Client: The target is a cupin domain-containing protein from Gemmatimonadota: MKVMDVSAAAAAAVSANPTRPATAVVHDTPAVRLVVFRIEPGQQVAPHTNPGTVLLTVLSGRGTISGDGETHEVGEGSLVAYSRGELHAMRAGAEPFCLLATIIHPA

The starting nanobody, numbered sequentially along its chain, is: EVQLVESGGGLVQTGDSLRLSCAASGSTSDILATAWFRQAPGKQRELVARVMYDGTIYYADFAKVRFTISRDTAKQTVYLQMSSLRPEDTAVYYCAVFIGFGFYWGQGTQVTVSS

Computed backbone of the complex, before any changes:
């Protein structure tokens, strides 16, 4: 049993450079990978894909999340479920936008 | 502002091929993905194929074998080559581009496949 404060993990996360969102892997097994994101105003996660199933849970703040043919403004408590291979893109609004990404690997 | 013009649709017979074109003009430098969608009568619009700015391509399962998406960046044009067409492929085909966290849509081009 592992208990983690994902909001604290997002707050402590570091970025590869100052223009990119901060990230941290908080759980990583052959079946599932959990990653927290902290996206500051003016930062974004550019369009990309994943062969697995991706769920995004909004931990705090508000932002924009896009998939294929759809774009939504979302906030704390929102859950976004992507289809496999679907386009993923995320952008912060006016305040830090913190997400938990649950990535279920393909079988 | 970006503008999209689809062309190449029409009435064809089962087994024929068609090439659809999506020409983009205006503020095209920020296009991060281009996709083809289709909507058959009485059905929801569905993704056919997508090409990402880095060249990565995705196909819906029904399209993987018979359809090919390609991009000519010099012409700002994305193509959908459709082969071995079937009556089930009858739909309005829409081009869409991803810019500024939104999708911008063309007017669509009708493809009708008779038996």
């Amino acid at each position: 049993m592992k208990v983690m404060d994902v909001s604290a993990a997002a707050a402590a996360a570091v970025s590869a450079n100052p223009t990119r969102p901060a990230t941290a892997v908080v759980h990583d097994t052959p079946a599932v990978r959990l990653v927290v994101f902290r996206i500051e105003p003016g930062q974004q996660v550019a369009p990309h894909t994943n062969p697995g199933t991706v769920l995004l849970t909004v931990l705090s703040g508000r932002g924009t999340i896009s998939g294929d043919g759809e774009t939504h403004e979302v906030g704390e408590g929102s859950l976004v479920a992507y289809s496999r291979g679907e386009l993923h893109a995320m952008r912060a609004g006016a305040e830090p936008f913190c997400l938990l990404a649950t990535i279920i690997h393909p079988a | 502002e970006v503008q999209l013009v689809e062309s190449g649709g029409g009435l064809v017979q089962t087994g024929d091929s068609l090439r659809l074109s999506c020409a983009a003009s205006g503020s095209t430098s920020d296009i991060l993905a281009t996709a083809w969608f289709r909507q058959a009568p009485g059905k929801q619009r569905e993704l056919v194929a997508r090409v990402m700015y880095d060249g990565t391509i995705y196909y819906a399962d029904f399209a993987k074998v018979r359809f090919t998406i390609s991009r000519d960046t010099a012409k700002q044009t994305v193509y959908l080559q459709m082969s071995s067409l079937r009556p089930e492929d009858t739909a309005v085909y829409y081009c869409a581009v991803f810019i500024g966290f939104g999708f911008y849509w063309g007017q669509g081009t009708q493809v009708t496949v008779s038996s």

Consultant: All structures and binding effects here are computed predictions, not experimental findings.

Client: True or false: M52→W with F103→L weakens binding.

Consultant: True, predicted binding is far weaker. Originally, M52 in CDR2 rests against target P47 and L87, and F103 in CDR3 covers target G67, D68 and G69. The candidate has no reliable pose, and neither mutation can be singled out.

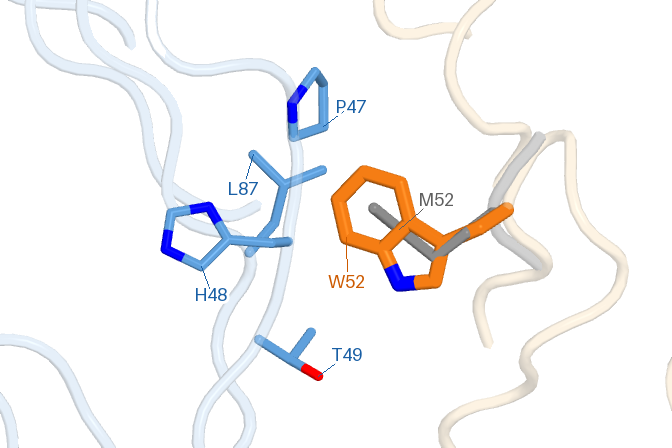
M52→W overlaid on the earlier pose near target P47 and L87, with the old side chain gray, the new orange and target residues blue. In every panel, a dashed line is a polar contact in that particular model; the text counts only contacts that most of the models share.

Client: What's the effect of Y53→F?

Consultant: Neutral, by prediction. This CDR2 tyrosine only grazes target P47, and phenylalanine makes no lasting contact, so the hydroxyl seems dispensable.

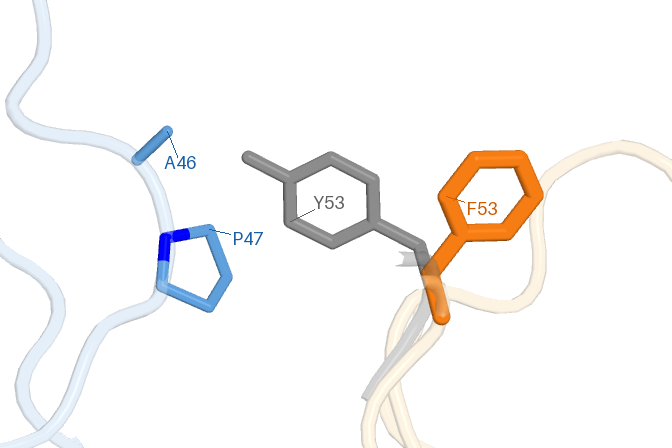
Y53→F near target A46 and P47.

Client: Evaluate R50→K with Y58→P against the reference, our best design so far.

Consultant: It probably underperforms badly. In CDR2, R50 forms a salt bridge with target D68, touches L87 and hydrogen-bonds to the G85 backbone, while Y58 lies against G85. No credible pose emerges. Lysine's shorter reach or proline's backbone constraint could be responsible.

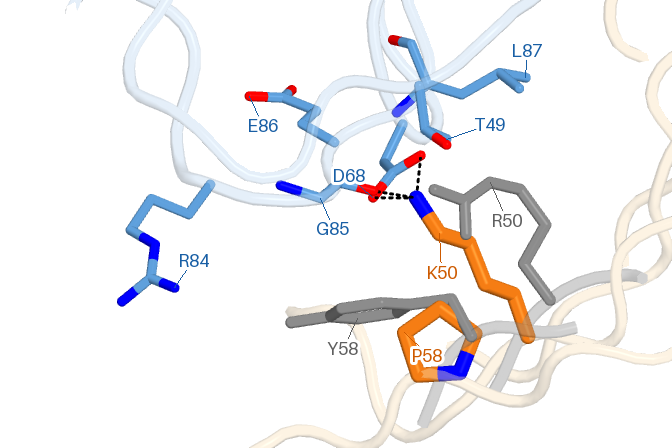
R50→K and Y58→P near target D68, G85 and L87.

Client: L32→D: keep or toss?

Consultant: Toss; modelled binding worsens. Both versions of this CDR1 residue touch target P47, but a charged carboxylate is presumably a poorer partner for proline's nonpolar ring.

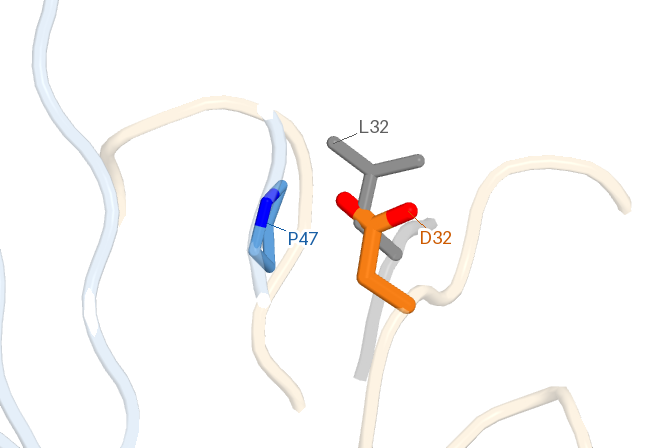
L32→D beside target P47.

Client: How does R50→L change affinity?

Consultant: It probably lowers it sharply, leaving no dependable pose. Leucine can supply neither the salt bridge to target D68 nor the side-chain hydrogen bond to G85, suggesting that arginine anchors the interface.

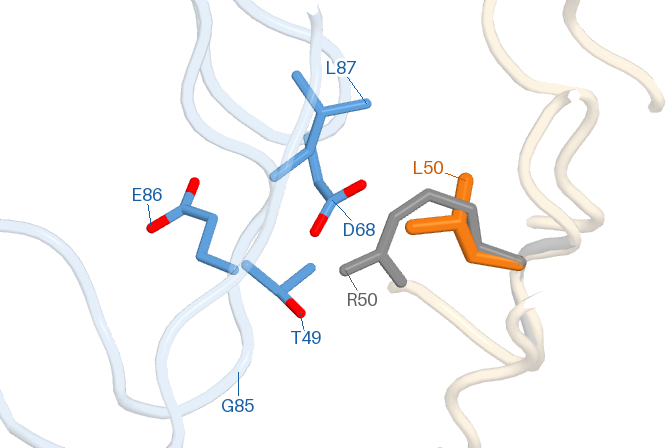
R50→L overlaid on the earlier pose near target D68 and G85.

Client: True or false: F103→W weakens binding.

Consultant: False, predicted binding becomes far stronger. Tryptophan still lies against target D68 and G69, extends to E70 and L87, and hydrogen-bonds to the G67 backbone. A broader ring with an NH donor seems well suited to this glycine-rich turn, where the backbone is accessible. This candidate becomes the reference.

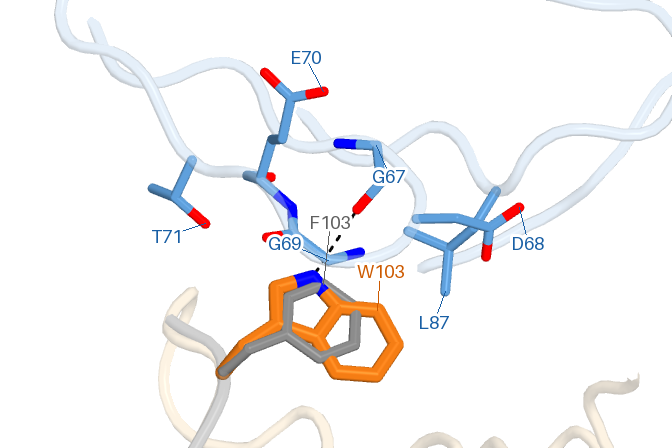
F103→W beside target G67, D68, G69 and E70.

Client: What's the effect of R50→Y with F101→Y?

Consultant: Negative, and strongly so in the prediction. Y50 hydrogen-bonds to the target backbone at G85 and L87 but loses D68. In CDR3, F101 sits against target Q44, A89, M90 and R91, with a backbone hydrogen bond to T71; Y101 retains only R91. Either loss could matter, and new contacts with target H48 and A46 don't compensate.

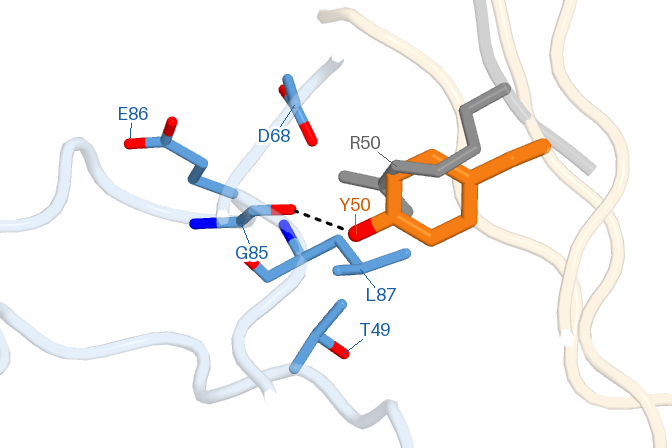
R50→Y near target T49, D68, G85 and L87.

Client: How does G100→A compare with the reference?

Consultant: It probably matches it. This CDR3 position only brushes target R91, with or without the methyl group. Binder F98 picks up target L87, to no evident benefit.

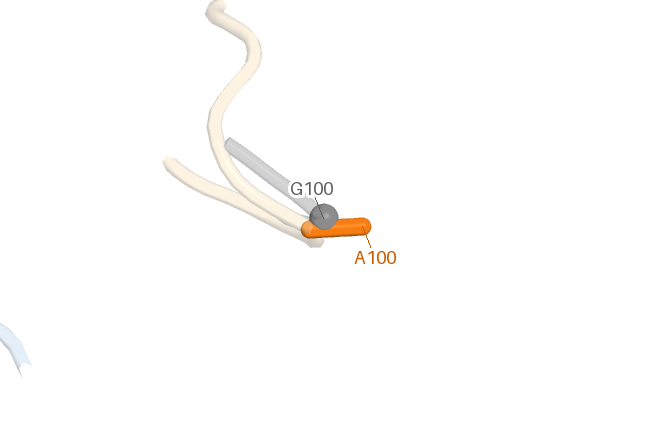
G100→A, with no target residue close enough to draw.

Client: Keep or toss D30→N?

Consultant: Either; predicted binding is unaffected. Neither residue at this CDR1 position holds a contact with the target, so the charge seems unimportant. D30 stays.

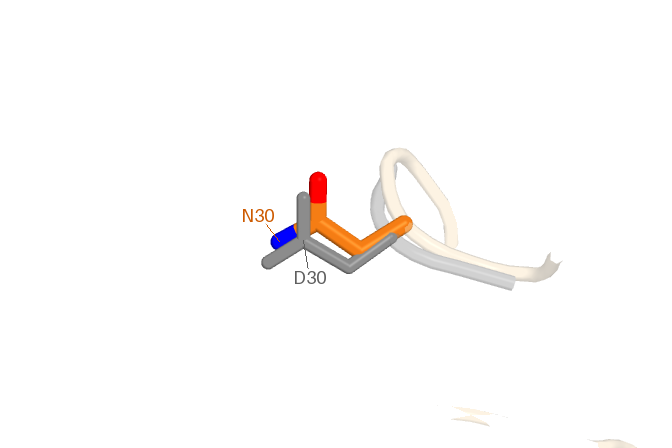
D30→N, with no target residue near enough to show.

Client: What does F98→W do to affinity?

Consultant: It probably lowers it. In CDR3, tryptophan keeps phenylalanine's contacts with target P47, S66 and A89 and adds L87. However, binder F101 loses its backbone hydrogen bond to target T71, and binder W103 loses target D68 and G69. Despite new contacts with target Q44 and S66, the bulkier ring seems to unsettle its neighbors.

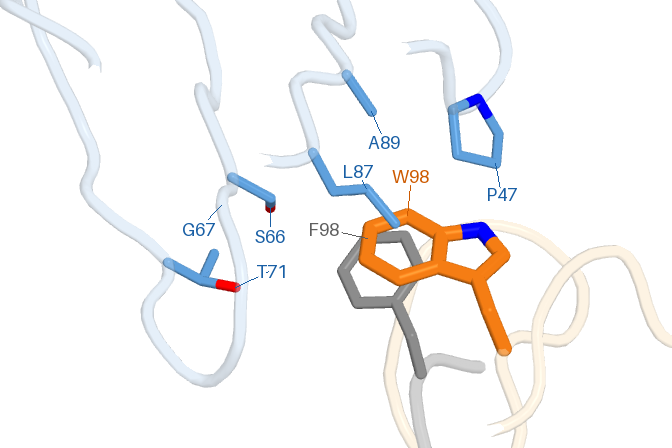
F98→W among target P47, S66, L87 and A89.

Client: True or false: R50→Y with Y58→W makes a weaker binder.

Consultant: True, far weaker by prediction. Y50 reaches target T49 but gives up the D68 salt bridge. W58 still touches target G85 but lacks the hydrogen bond that Y58 makes to the R84 backbone in the reference. Binder F101 also loses its bond to target T71, so the cause may be shared.

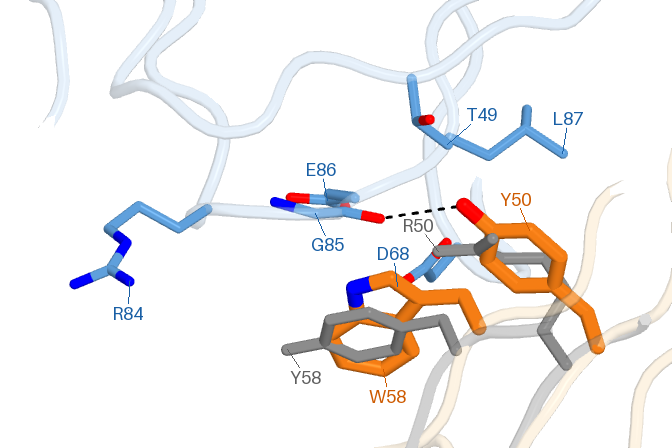
R50→Y and Y58→W near target D68, R84 and G85.

Client: A verdict on the effect of M52→F?

Consultant: Neutral, as modelled. Phenylalanine preserves the contacts with target P47 and L87 and adds H48 and T49. Either hydrophobic residue appears adequate, and touching more of the target brings no gain here. M52 stays.

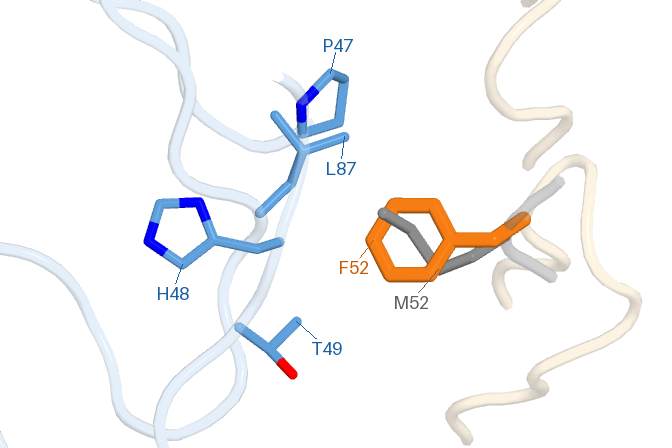
M52→F beside target P47, H48, T49 and L87.

Client: Evaluate W103→L against the reference.

Consultant: It probably falls far short, with no trustworthy pose. Leucine cannot donate the side-chain hydrogen bond to target G67 and offers less surface to D68, G69 and E70. Hydrophobicity alone appears insufficient on this turn.

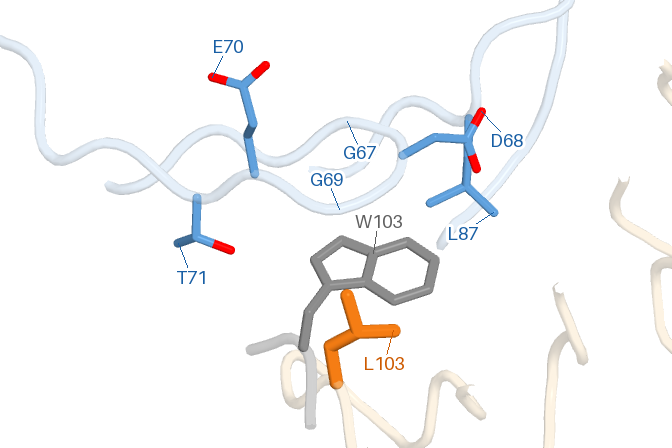
W103→L near target G67, D68, G69 and E70.

Client: Y53→K with G100→S: keep or toss?

Consultant: Keep; predicted binding improves, making this the new reference. The contacts don't explain why: K53 has no stable partner, and S100 only skims target R91. Binder F98 gains target L87, but that also happens in neutral candidates. Neither mutation can take the credit alone.

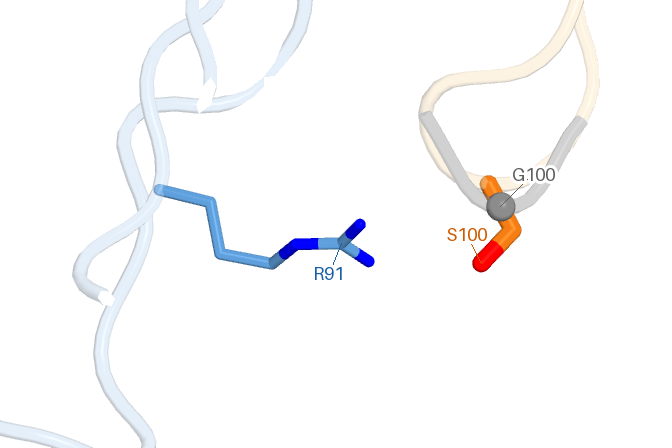
G100→S near target R91.

Client: How does F101→L change affinity?

Consultant: It probably leaves it unchanged. Leucine loses target Q44 but keeps T64, A89, M90 and R91, and its backbone hydrogen-bonds to S66 as well as T71. This patch of strands apparently doesn't require an aromatic ring. F101 stays.

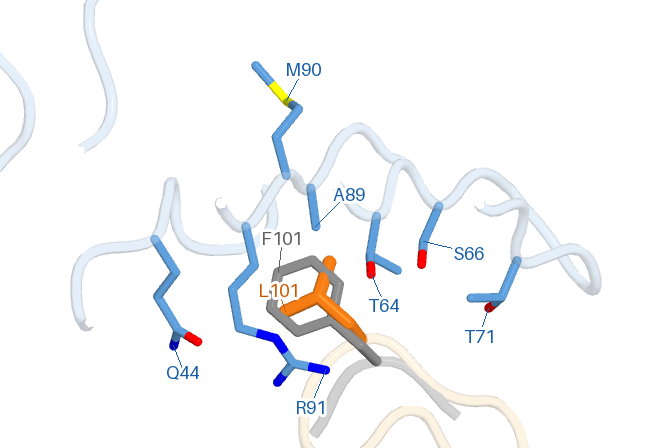
F101→L against target T64, A89, M90 and R91.

Client: True or false: L32→V with F101→N weakens binding.

Consultant: True, and the predicted drop is large. V32 still touches target P47. N101 hydrogen-bonds to target T64 and S66 but leaves Q44, A89 and M90. Polar bonds may be a poor exchange for that nonpolar coverage, though the shorter valine could contribute too.

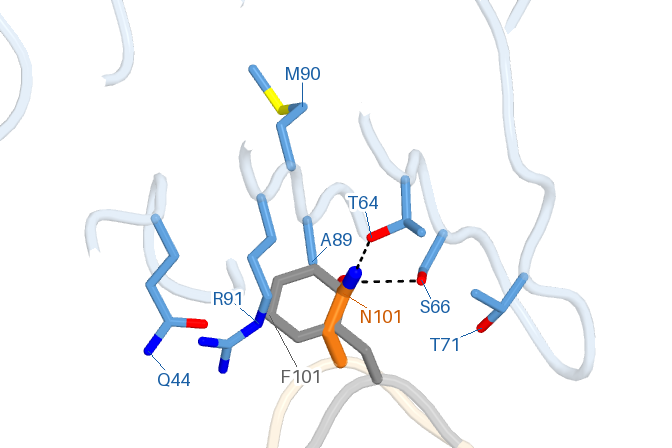
F101→N near target T64, S66, A89 and R91.

Client: What's the effect of F101→W?

Consultant: Neutral, the prediction says. Tryptophan keeps target Q44, A89, M90 and R91, trades T64 for A46, and adds hydrogen bonds to the V45 and M90 backbone. The site seems to accept several sizes of hydrophobic side chain without rewarding the extra bonds. The reference stands.

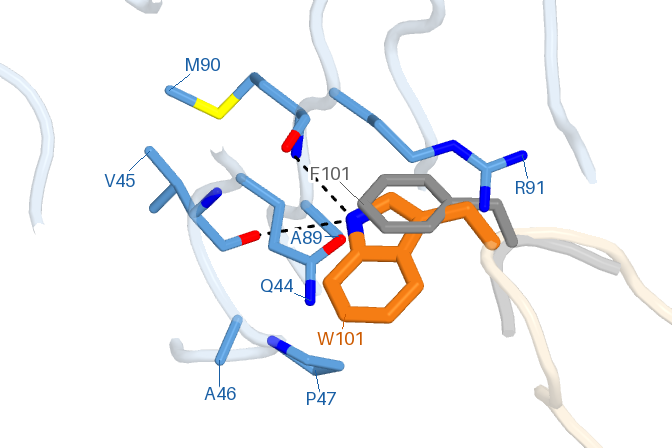
F101→W among target Q44, V45, M90 and R91.

Client: How does F98→Y measure up to the reference?

Consultant: It probably matches it. Tyrosine stays against target P47 and S66 and gains a hydrogen bond to S66, but loses L87 and A89. Those effects may cancel, and F98 stays.

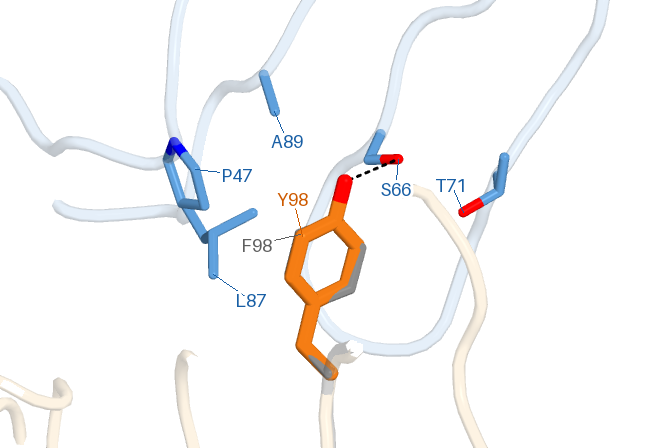
F98→Y near target P47, S66, L87 and A89.

Client: Keep or toss R50→Y with Y58→E?

Consultant: Toss; modelled binding is far worse. Y50 again lacks the salt bridge to target D68, while E58 exchanges target R84 and G85 for a hydrogen bond to T49. Tyrosine at 50 is never tested alone, but every candidate lacking R50 fares badly, which points to the arginine.

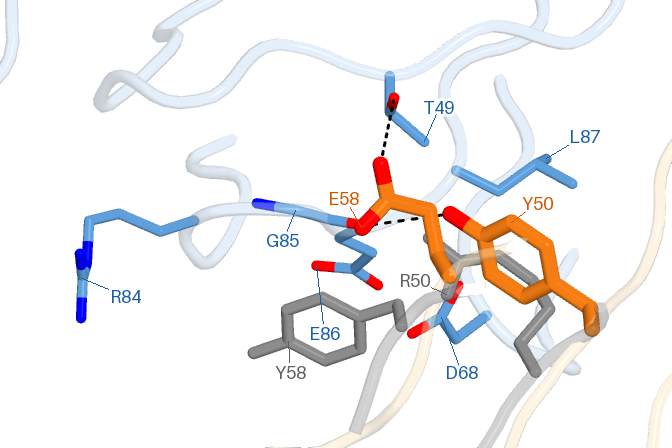
R50→Y and Y58→E near target T49, D68, R84 and G85.

Client: Which design is best overall?

Consultant: The one carrying Y53→K, G100→S and F103→W, which has a confidently modelled interface and is predicted to bind far better than the start: EVQLVESGGGLVQTGDSLRLSCAASGSTSDILATAWFRQAPGKQRELVARVMKDGTIYYADFAKVRFTISRDTAKQTVYLQMSSLRPEDTAVYYCAVFISFGWYWGQGTQVTVSS

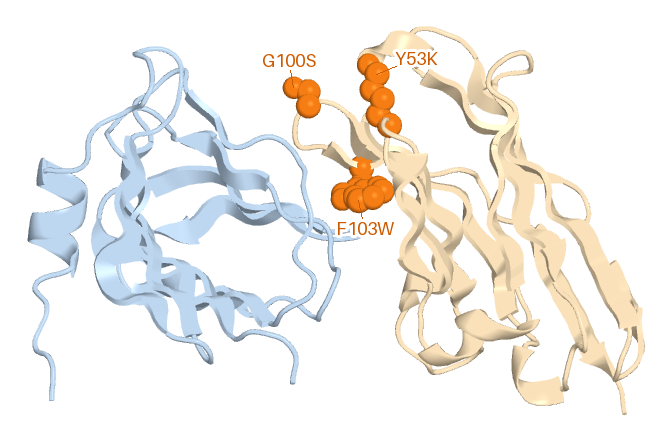
The final complex, with the target pale blue, the binder pale orange and side chains that differ from the start as orange spheres.

Client: What does this target want from a binder?

Consultant: The predictions favor a firm hold on the target's turn from G67 to G69. That means arginine at binder position 50, pairing with target D68 and bonding to G85, and tryptophan at 103, covering the turn and bonding to its backbone. Binder framework residues F37, L47 and W105 also touch this turn, though they are untested.

Around that core, the predictions favor nonpolar coverage: leucine at 32 and methionine or phenylalanine at 52 against target P47, phenylalanine or tyrosine at 98, and phenylalanine, leucine or tryptophan at 101 over target A89, M90 and R91. Tyrosine at 58 and its bond to target R84 are worth retaining, although 58 only changes alongside 50. Peripheral binder positions 30, 53 and 100 tolerate the mutations tried, and K53 and S100 help as a pair.

The predictions argue against replacing R50, leucine at 103, aspartate at 32 and tryptophan at 98. Asparagine and tyrosine at 101 are suspect, but appear only in paired mutations.